# Editing a nanobody against 8-oxo-dGTP diphosphatase

Target, 8-oxo-dGTP diphosphatase: MKSIEVVAGVLTRTQNGAVEFFATARGYGNYKGFWEFPGGKMEAGETREQALARELREELAVQVEVGDFICTVEHDYPNFHLTMHCLYCSMVGGELTLLEHEAARWVPLGDLDSLKWCPADIKVVENLKKCYI

Starting nanobody: QVQLQESGGGLVQPGGSLRLSCAASGLTIRITYSSWYRQAPGKERELVATTSRSGRSIQYADSVKGRFTISRDNAKNTVSLQMNSLKPEDTAVYYCNLEHITPHEPLDYWGQGTQVTVSS

The two are predicted to dock like this:
């Protein structure tokens, strides 16, 4: 089975004293309209932080500071295995622009379950909830 | 609908050169990898060259190193293969492949192929 190693960024902000998480909806393919944390494949020679900063710049036109590691998600899709390294991020520049995704939301912790997540991202949401209990 | 069209194939003498080009239409997403594959009669399709979107990752089959150069124009969504010092063993149908690697559903696109024949 083919394996794909990716990074995903959990962009955070504080709004009215509560943390919110930036989620994006895919605009293409069989998962069109499903929600994910933005990211993509690591290129050769990149650290996780370098790959994540590049992917967020390319997908959202933002500059980020990459923060702490959250989790690594292992998930079997029908034709490949996904290894996804998730890290916190904060925006330090740029103007948030949807270059590939069809929608985006800043989601409070309590509303994370209201979104239809891609299968692997369900595990990320579970980890986030544990971190904020 | 995404469509890939190869061009630049043909008949060439040993030691000659060809430049293959692949143009994509209908493409609305970023491509992660652009590649050239080839398939000679009676053989399995093999990777010839690949390049990442940034150009940081470039790989060649051992049999073509130093002779072939892959390049990409991200603005035009084209990928090219410069083939120098061609040998009879390079005779094959050459296919363009564009890959979008995404966490949940990798996508790839293939061209129809262009024939390269190296013969005196």
């Amino acid at each position: 089975m083919k394996s794909i190693e990716v990074v995903a960024g959990v962009l955070t902000r504080t709004q009215n004293g509560a943390v919110e998480f930036f989620a994006t909806a895919r605009g293409y393919g069989n998962y069109k309209g499903f929600w994910e944390f933005p990211g993509g494949k690591m290129e050769a020679g990149e650290t996780r932080e370098q790959a994540l900063a590049r992917e967020l710049r390319e997908e959202l036109a933002v500059q980020v500071e990459v923060g702490d590691f959250i989790c690594t998600v292992e998930h079997d899709y029908p034709n490949f295995h996904l290894t996804m390294h998730c890290l916190y991020c904060s925006m330090v520049g740029g103007e948030l622009t949807l270059l590939e995704h069809e929608a985006a939301r800043w989601v409070p912790l309590g509303d994370l379950d209201s979104l239809k997540w891609c299968p692997a991202d369900i595990k990320v949401v579970e980890n986030l909830k544990k971190c904020y209990i | 609908q995404v469509q890939l069209q190869e061009s630049g194939g043909g008949l060439v003498q040993p030691g000659g050169s060809l430049r293959l080009s692949c143009a994509a239409s209908g493409l609305t997403i970023r491509i992660t990898y652009s590649s050239w594959y080839r398939q000679a009669p009676g053989k399995e399709r093999e990777l010839v060259a690949t390049t990442s979107r940034s150009g940081r990752s470039i790989q060649y089959a051992d049999s073509v190193k130093g002779r072939f150069t892959i390049s990409r124009d991200n603005a035009k969504n084209t990928v090219s293969l410069q083939m120098n010092s061609l040998k009879p063993e390079d005779t094959a149908v050459y296919y363009c492949n564009l890959e979008h690697i995404t966490p949940h559903e990798p996508l790839d696109y293939w061209g129809q192929g262009t024939q390269v024949t190296v013969s005196s």

Residues are numbered sequentially along each chain, not by an antibody scheme. All structures here are predictions, and every verdict on binding is computed from them rather than measured.

The target site combines charged and nonpolar surfaces. Its helices present E55, E58 and E59, with E100 on a nearby loop. Its strands supply the nonpolar I4, V6, F80 and L82, along with R26, E36, K41 and Y77. The nanobody's CDR1 meets the glutamate cluster, CDR2 meets the target's loop at E43 and E46, and CDR3 lies against the strands and the loop from Y28 to Y31.

Each round makes one edit to the parent, the best design so far, and is judged against it.

## Round 1: T102I

T102I, in CDR3, is computed to be unfavorable. The parent's threonine hydrogen-bonds to target R26. Isoleucine keeps the branched shape but has no hydroxyl, so loss of that bond is a plausible cause. The variant has no reliable predicted pose in which to check this, and it is dropped.

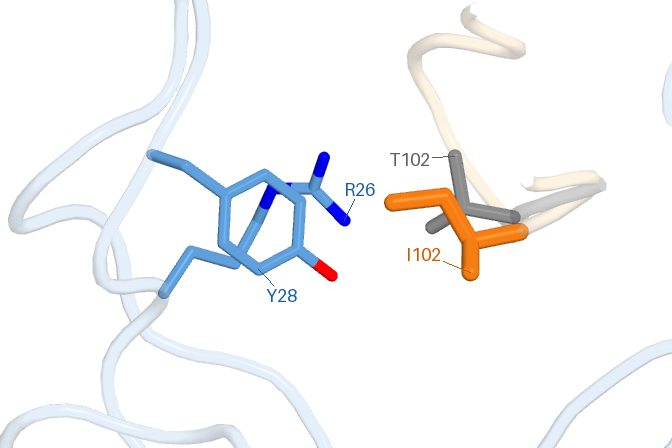
T102I beside target R26 and Y28, with the old side chain gray, the new one orange and target residues blue. In every panel, a dashed line is a polar contact in that particular model; the description keeps to bonds found in a majority of the models.

## Round 2: T102D

T102D comes out roughly neutral in the computation, and the parent stays. Aspartate could accept a hydrogen bond from target R26, as threonine does, which may be why it fares better than isoleucine. Its placement is uncertain, however, so a preference for polar side chains here is tentative.

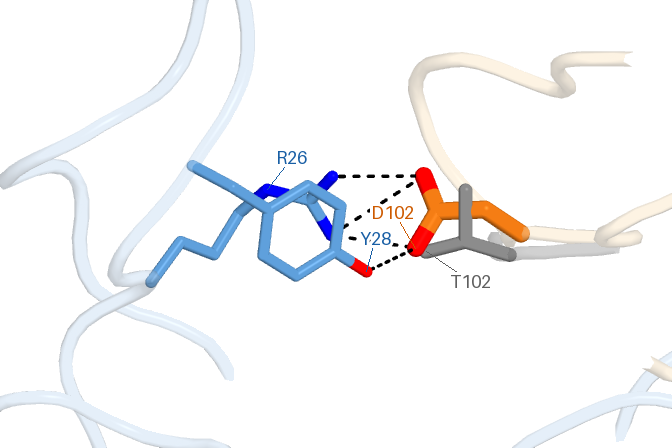
T102D with target R26 and Y28.

## Round 3: P106R

P106R, also in CDR3, is computed to be favorable. Proline packs against target I4 and F80, and arginine keeps both contacts, although it brings a positive charge close to target K2. Elsewhere, binder Y33 gains a hydrogen bond to target K41, and binder E105 gains a salt bridge to target R26. The benefit may therefore be indirect, with the loop settling differently once the proline ring is gone. This variant becomes the parent.

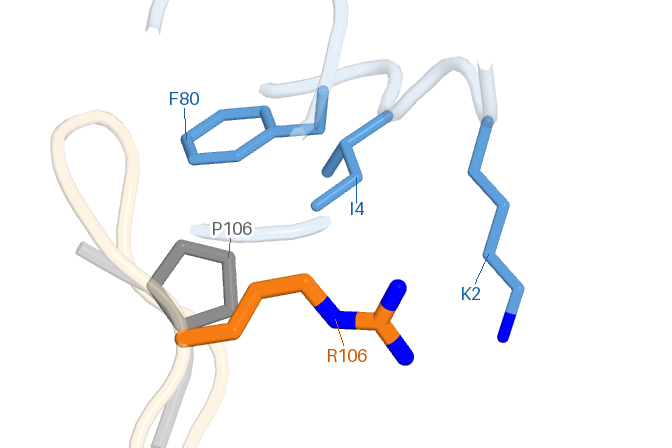
P106R with target K2, I4 and F80.

## Round 4: E105Q

The computed effect of E105Q is strongly unfavorable. In the parent, this CDR3 glutamate forms the salt bridge to target R26, packs against G29 and N30, and hydrogen-bonds to both the side chain and backbone of N30. Glutamine is nearly the same size but neutral, which suggests that the charge matters. The model cannot place the variant with confidence, and E105 stays.

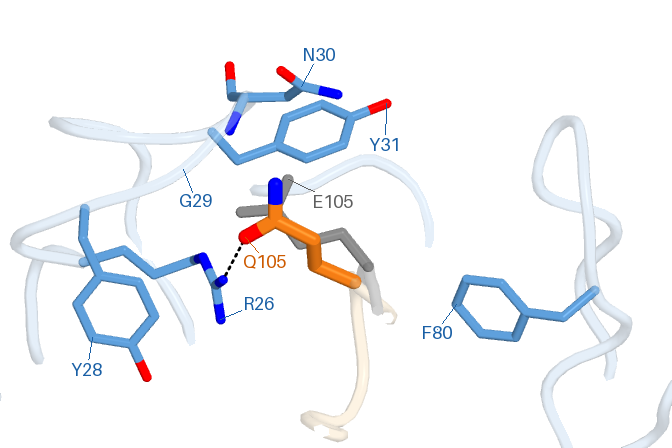
E105Q among target R26, Y28, G29, N30, Y31 and F80.

## Round 5: Y33W

Y33W, in CDR1, is computed to be highly unfavorable. Tyrosine both packs against target K41 and hydrogen-bonds to it. Tryptophan is still aromatic, but it is wider and has no hydroxyl to accept a bond from lysine. Either difference could be responsible, since no dependable pose emerges. The parent keeps its tyrosine.

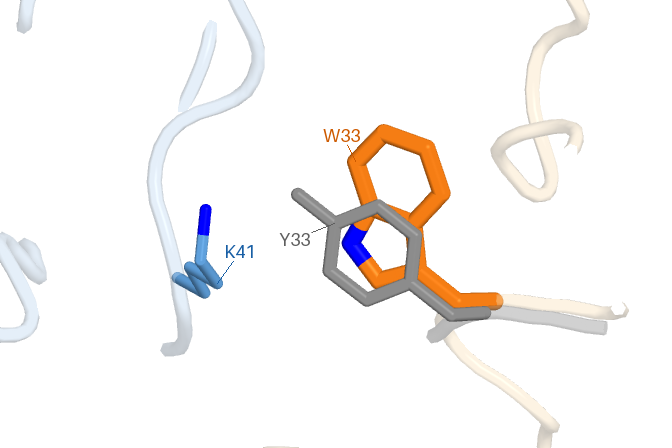
Y33W next to target K41.

## Round 6: P103R

For P103R, the computed result is unfavorable. This CDR3 proline sits against target V6, G40 and L82, a nonpolar patch suited to a compact ring. A long, charged arginine is probably hard to accommodate there, although the variant's binding geometry remains unresolved. The edit is discarded.

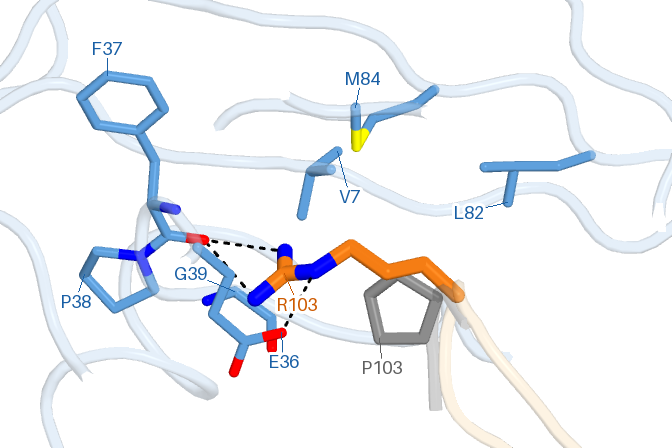
P103R with target V7, E36, F37, P38, G39, L82 and M84.

## Round 7: H100L

H100L, in CDR3, is computed to make little difference. Histidine packs against target Y28 and hydrogen-bonds to it, whereas leucine makes no consistent contact with the target. Binder T102 also loses its packing against target R26. That these losses cost so little suggests that histidine contributes only modestly. The parent is retained.

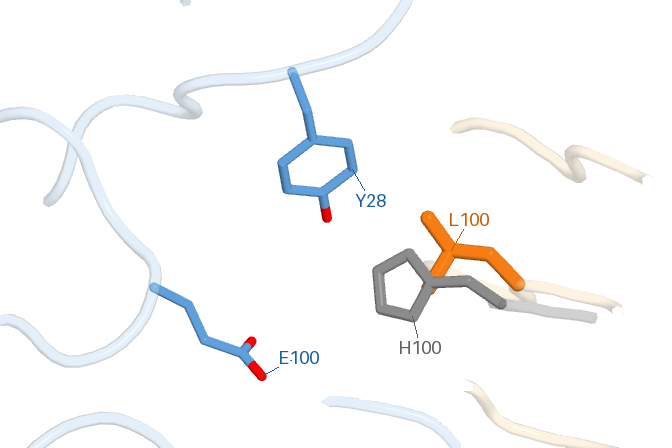
H100L with target Y28 and E100.

## Round 8: S52K

S52K, in CDR2, is computed to be unfavorable by a wide margin. In this parent, serine only grazes target E43. A lysine might seem a natural partner for that glutamate, but the prediction finds no convincing pose for it. Its length may be the problem, since complementary charge helps only when the side chain fits. Serine stays.

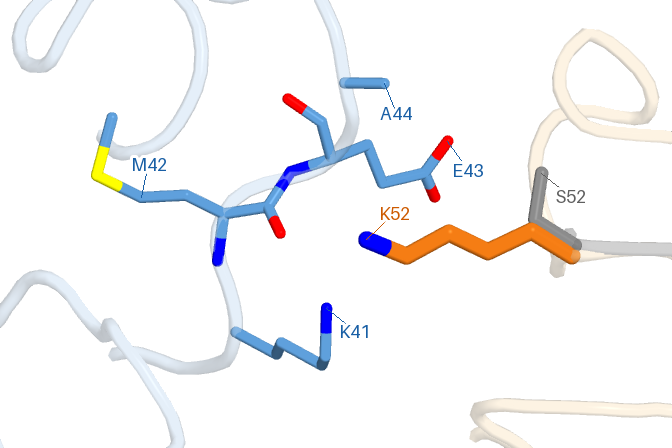
S52K laid onto the earlier design's pose, with target K41, M42, E43 and A44.

## Round 9: S52T

S52T is also computed to be unfavorable, though less severely. Threonine retains the hydroxyl that could meet target E43 and adds just a methyl group, yet its pose is uncertain too. Together, the two edits suggest limited room at binder position 52, which serine's light contact alone would not reveal. The parent is unchanged.

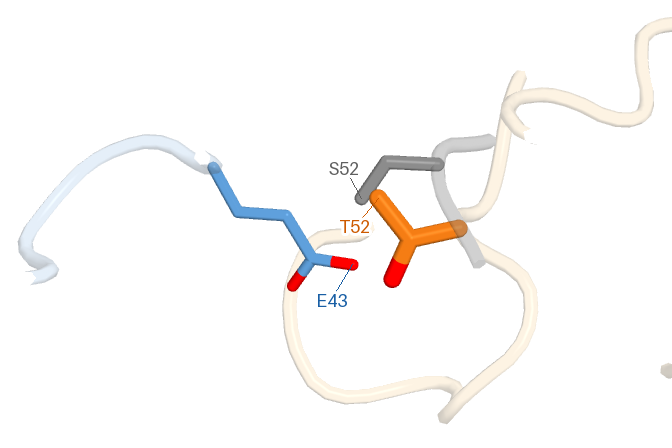
S52T beside target E43.

## Round 10: R30Y

The computation finds R30Y, in CDR1, strongly unfavorable. The parent's arginine forms salt bridges with target E55, E58, E59 and E100, packs against E58 and E100, and makes a backbone hydrogen bond with E100. This acidic cluster apparently outweighs the like charge of nearby target R54. Tyrosine cannot replace the salt bridges, and the variant yields no trustworthy pose. R30 is kept.

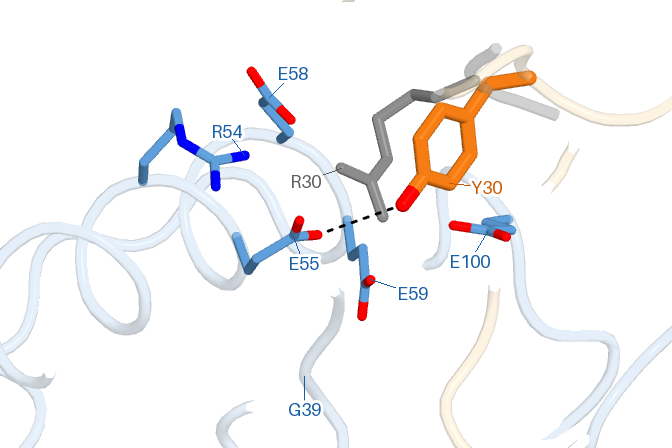
R30Y among target G39, R54, E55, E58, E59 and E100.

## Round 11: R56W

R56W, in CDR2, carries a large unfavorable effect in the computation. Arginine lies against target E46 and forms a salt bridge with it. Tryptophan removes the charge and substitutes a rigid ring for a flexible chain. With the variant's position in doubt, the two effects cannot be separated. The edit is not carried forward.

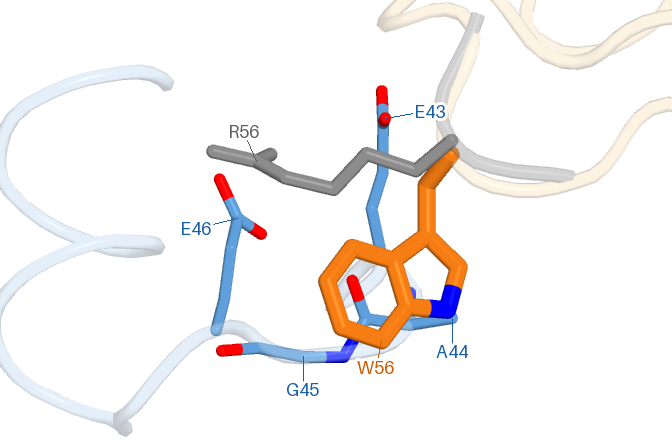
R56W laid onto the earlier design's pose, with target E43, A44, G45 and E46.

## Round 12: S54T

S54T, in CDR2, is computed to be favorable. Serine hydrogen-bonds to target E43. Threonine preserves that bond, adds a backbone hydrogen bond with E43, and packs against target E43 and R54. Neighboring binder R53 gains a backbone hydrogen bond with E43 as well. The extra methyl group seems to seat the loop more closely, so the same substitution that is unfavorable at binder position 52 suits position 54. The parent now carries P106R/S54T.

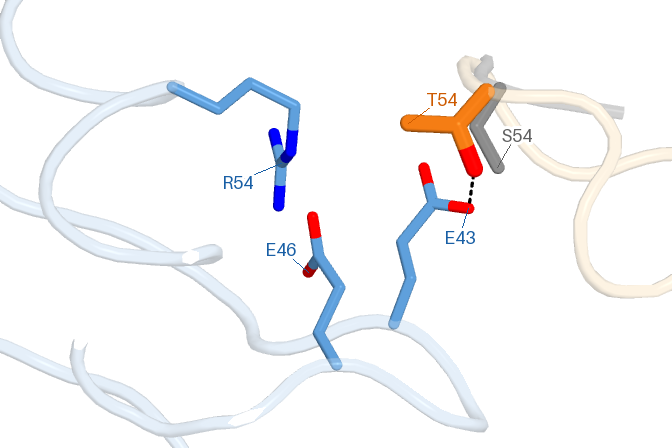
S54T with target E43, E46 and R54.

## Round 13: H104R

H104R, in CDR3, is computed to be very unfavorable. Histidine is enclosed by target R26, Y31, E36, Y77 and C118, and it hydrogen-bonds to E36, Y77 and D121. Those acids might attract arginine, but its longer chain probably cannot reproduce the ring's fit and bonding geometry. The variant cannot be placed reliably, and H104 remains.

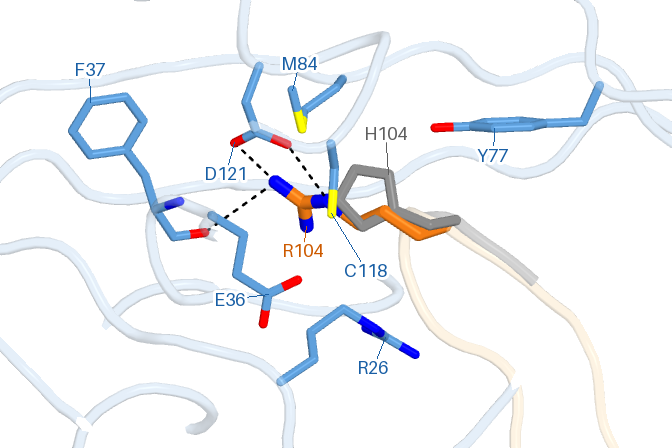
H104R among target R26, E36, F37, Y77, M84, C118 and D121.

## Round 14: H100R

With H100R, the computed change is favorable. Arginine keeps histidine's hydrogen bond to target Y28 and, while giving up the packing there, adds a salt bridge to target E100. Leucine changes little at this position, so the gain likely comes from bringing a positive charge within reach of the acidic cluster. The parent becomes P106R/S54T/H100R.

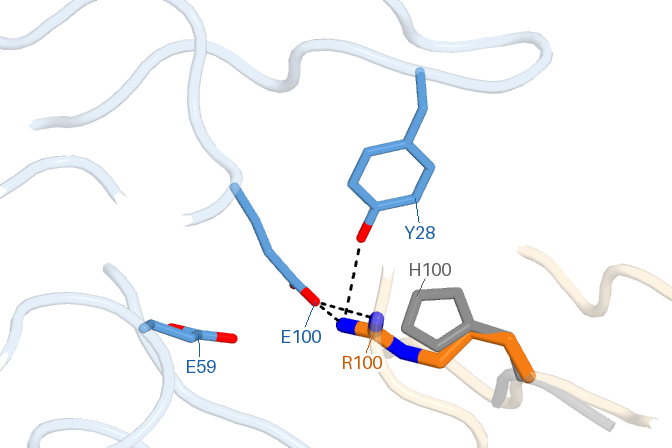
H100R with target Y28, E59 and E100.

## Round 15: I101W

I101W, in CDR3, is computed to be favorable. Isoleucine packs against target I4 and K41, and tryptophan extends this contact to K2 and F80. Its broad ring is well suited to covering nonpolar side chains and the hydrocarbon stems of lysines. Binder R100 also gains a salt bridge to target E59, so the benefit may include better positioning of that neighbor. The edit joins the parent.

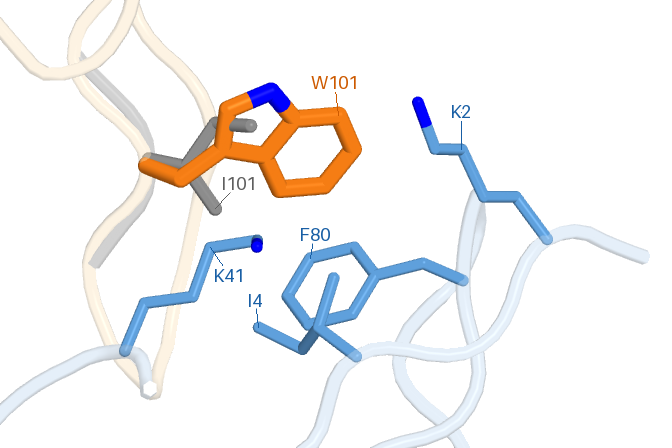
I101W with target K2, I4, K41 and F80.

## Round 16: P103M

P103M gives an unfavorable computed result. Methionine keeps proline's contacts with target V6 and G40, loses L82, and reaches E36, P38 and G39. Touching more residues is thus no guarantee of improvement. Since both methionine and arginine fall short, the position probably favors proline's compact shape or its restraint on the backbone. Proline is retained.

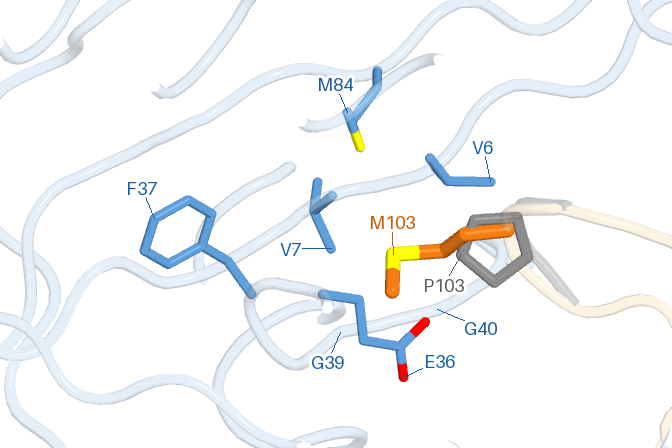
P103M with target V6, V7, E36, F37, G39, G40 and M84.

## Round 17: R100K

R100K is computed to be unfavorable. Arginine forms salt bridges with target E59 and E100 and hydrogen-bonds to Y28, while lysine keeps only the bridge to E100. Charge alone therefore seems insufficient. Arginine's broad guanidinium group can engage several partners at once, which lysine's smaller amino group does less readily. The parent keeps R100.

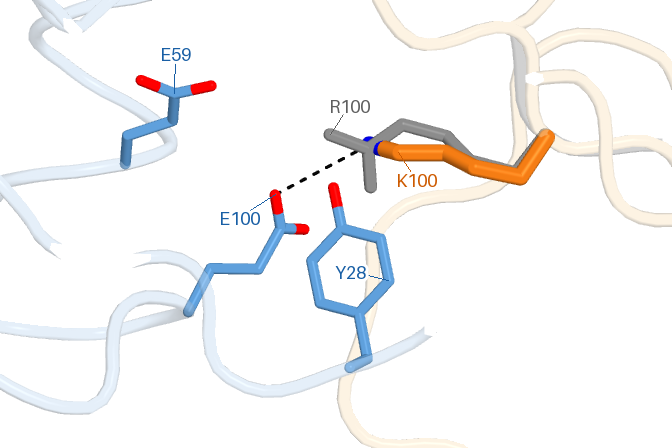
R100K with target Y28, E59 and E100.

## Round 18: W101L

The computed outcome of W101L is sharply unfavorable. Tryptophan covers target K2, I4, K41 and F80, but leucine touches only K41, and binder R100 loses its salt bridge to target E59. This mirrors round 15 and supports the inference that the large ring both covers the patch and helps position its neighbor. Tryptophan stays.

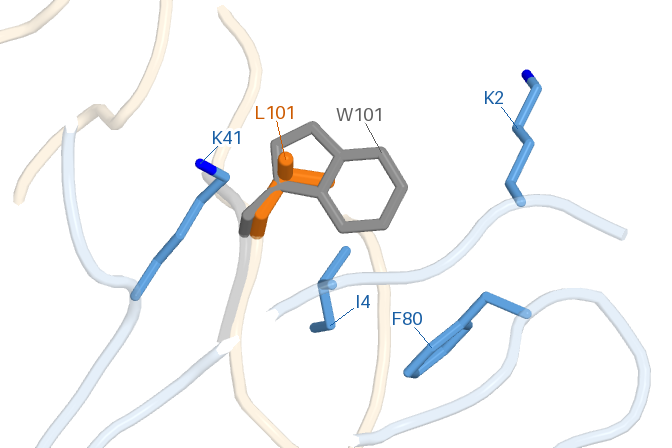
W101L with target K2, I4, K41 and F80.

## The resulting design

The best design carries S54T/H100R/I101W/P106R. It is computed to be far more favorable than the start, and its interface is predicted with confidence.

Final nanobody: QVQLQESGGGLVQPGGSLRLSCAASGLTIRITYSSWYRQAPGKERELVATTSRTGRSIQYADSVKGRFTISRDNAKNTVSLQMNSLKPEDTAVYYCNLERWTPHERLDYWGQGTQVTVSS

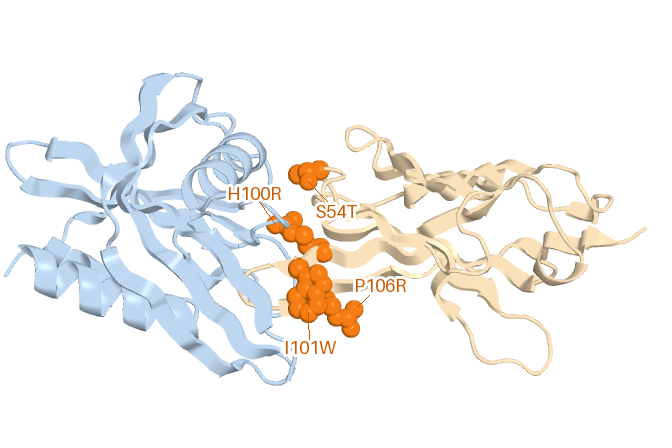
The whole final complex, with the target pale blue, the binder pale orange and side chains that differ from the start shown as orange spheres.

## What this target wants from a binder

The predictions favor arginines facing the target's acidic cluster. Binder R30 engages target E55, E58, E59 and E100, while binder R100 links target E59, E100 and Y28. Across the site, target R26 is best met by a negative charge at binder position 105 and, more tentatively, a polar side chain at 102.

Within CDR3, the predictions favor a distinct shape at each position: a broad tryptophan at 101 over target K2, I4, K41 and F80, a compact proline at 103 against V6, G40 and L82, and histidine at 104 bonding to E36, Y77 and D121. Arginine is preferred to proline at 106, perhaps indirectly, as it has no steady target contact in the final model.

Around target K41, E43 and E46, the favored binder residues are tyrosine at 33, serine at 52, threonine at 54 and arginine at 56. The predictions argue against enlarging binder positions 52, 103 or 104, shrinking 101, or removing the charge at 30, 56 or 105. Even conservative edits such as S52T, R100K and E105Q are computed to be unfavorable, so chemical similarity is a poor substitute for checking what a side chain touches.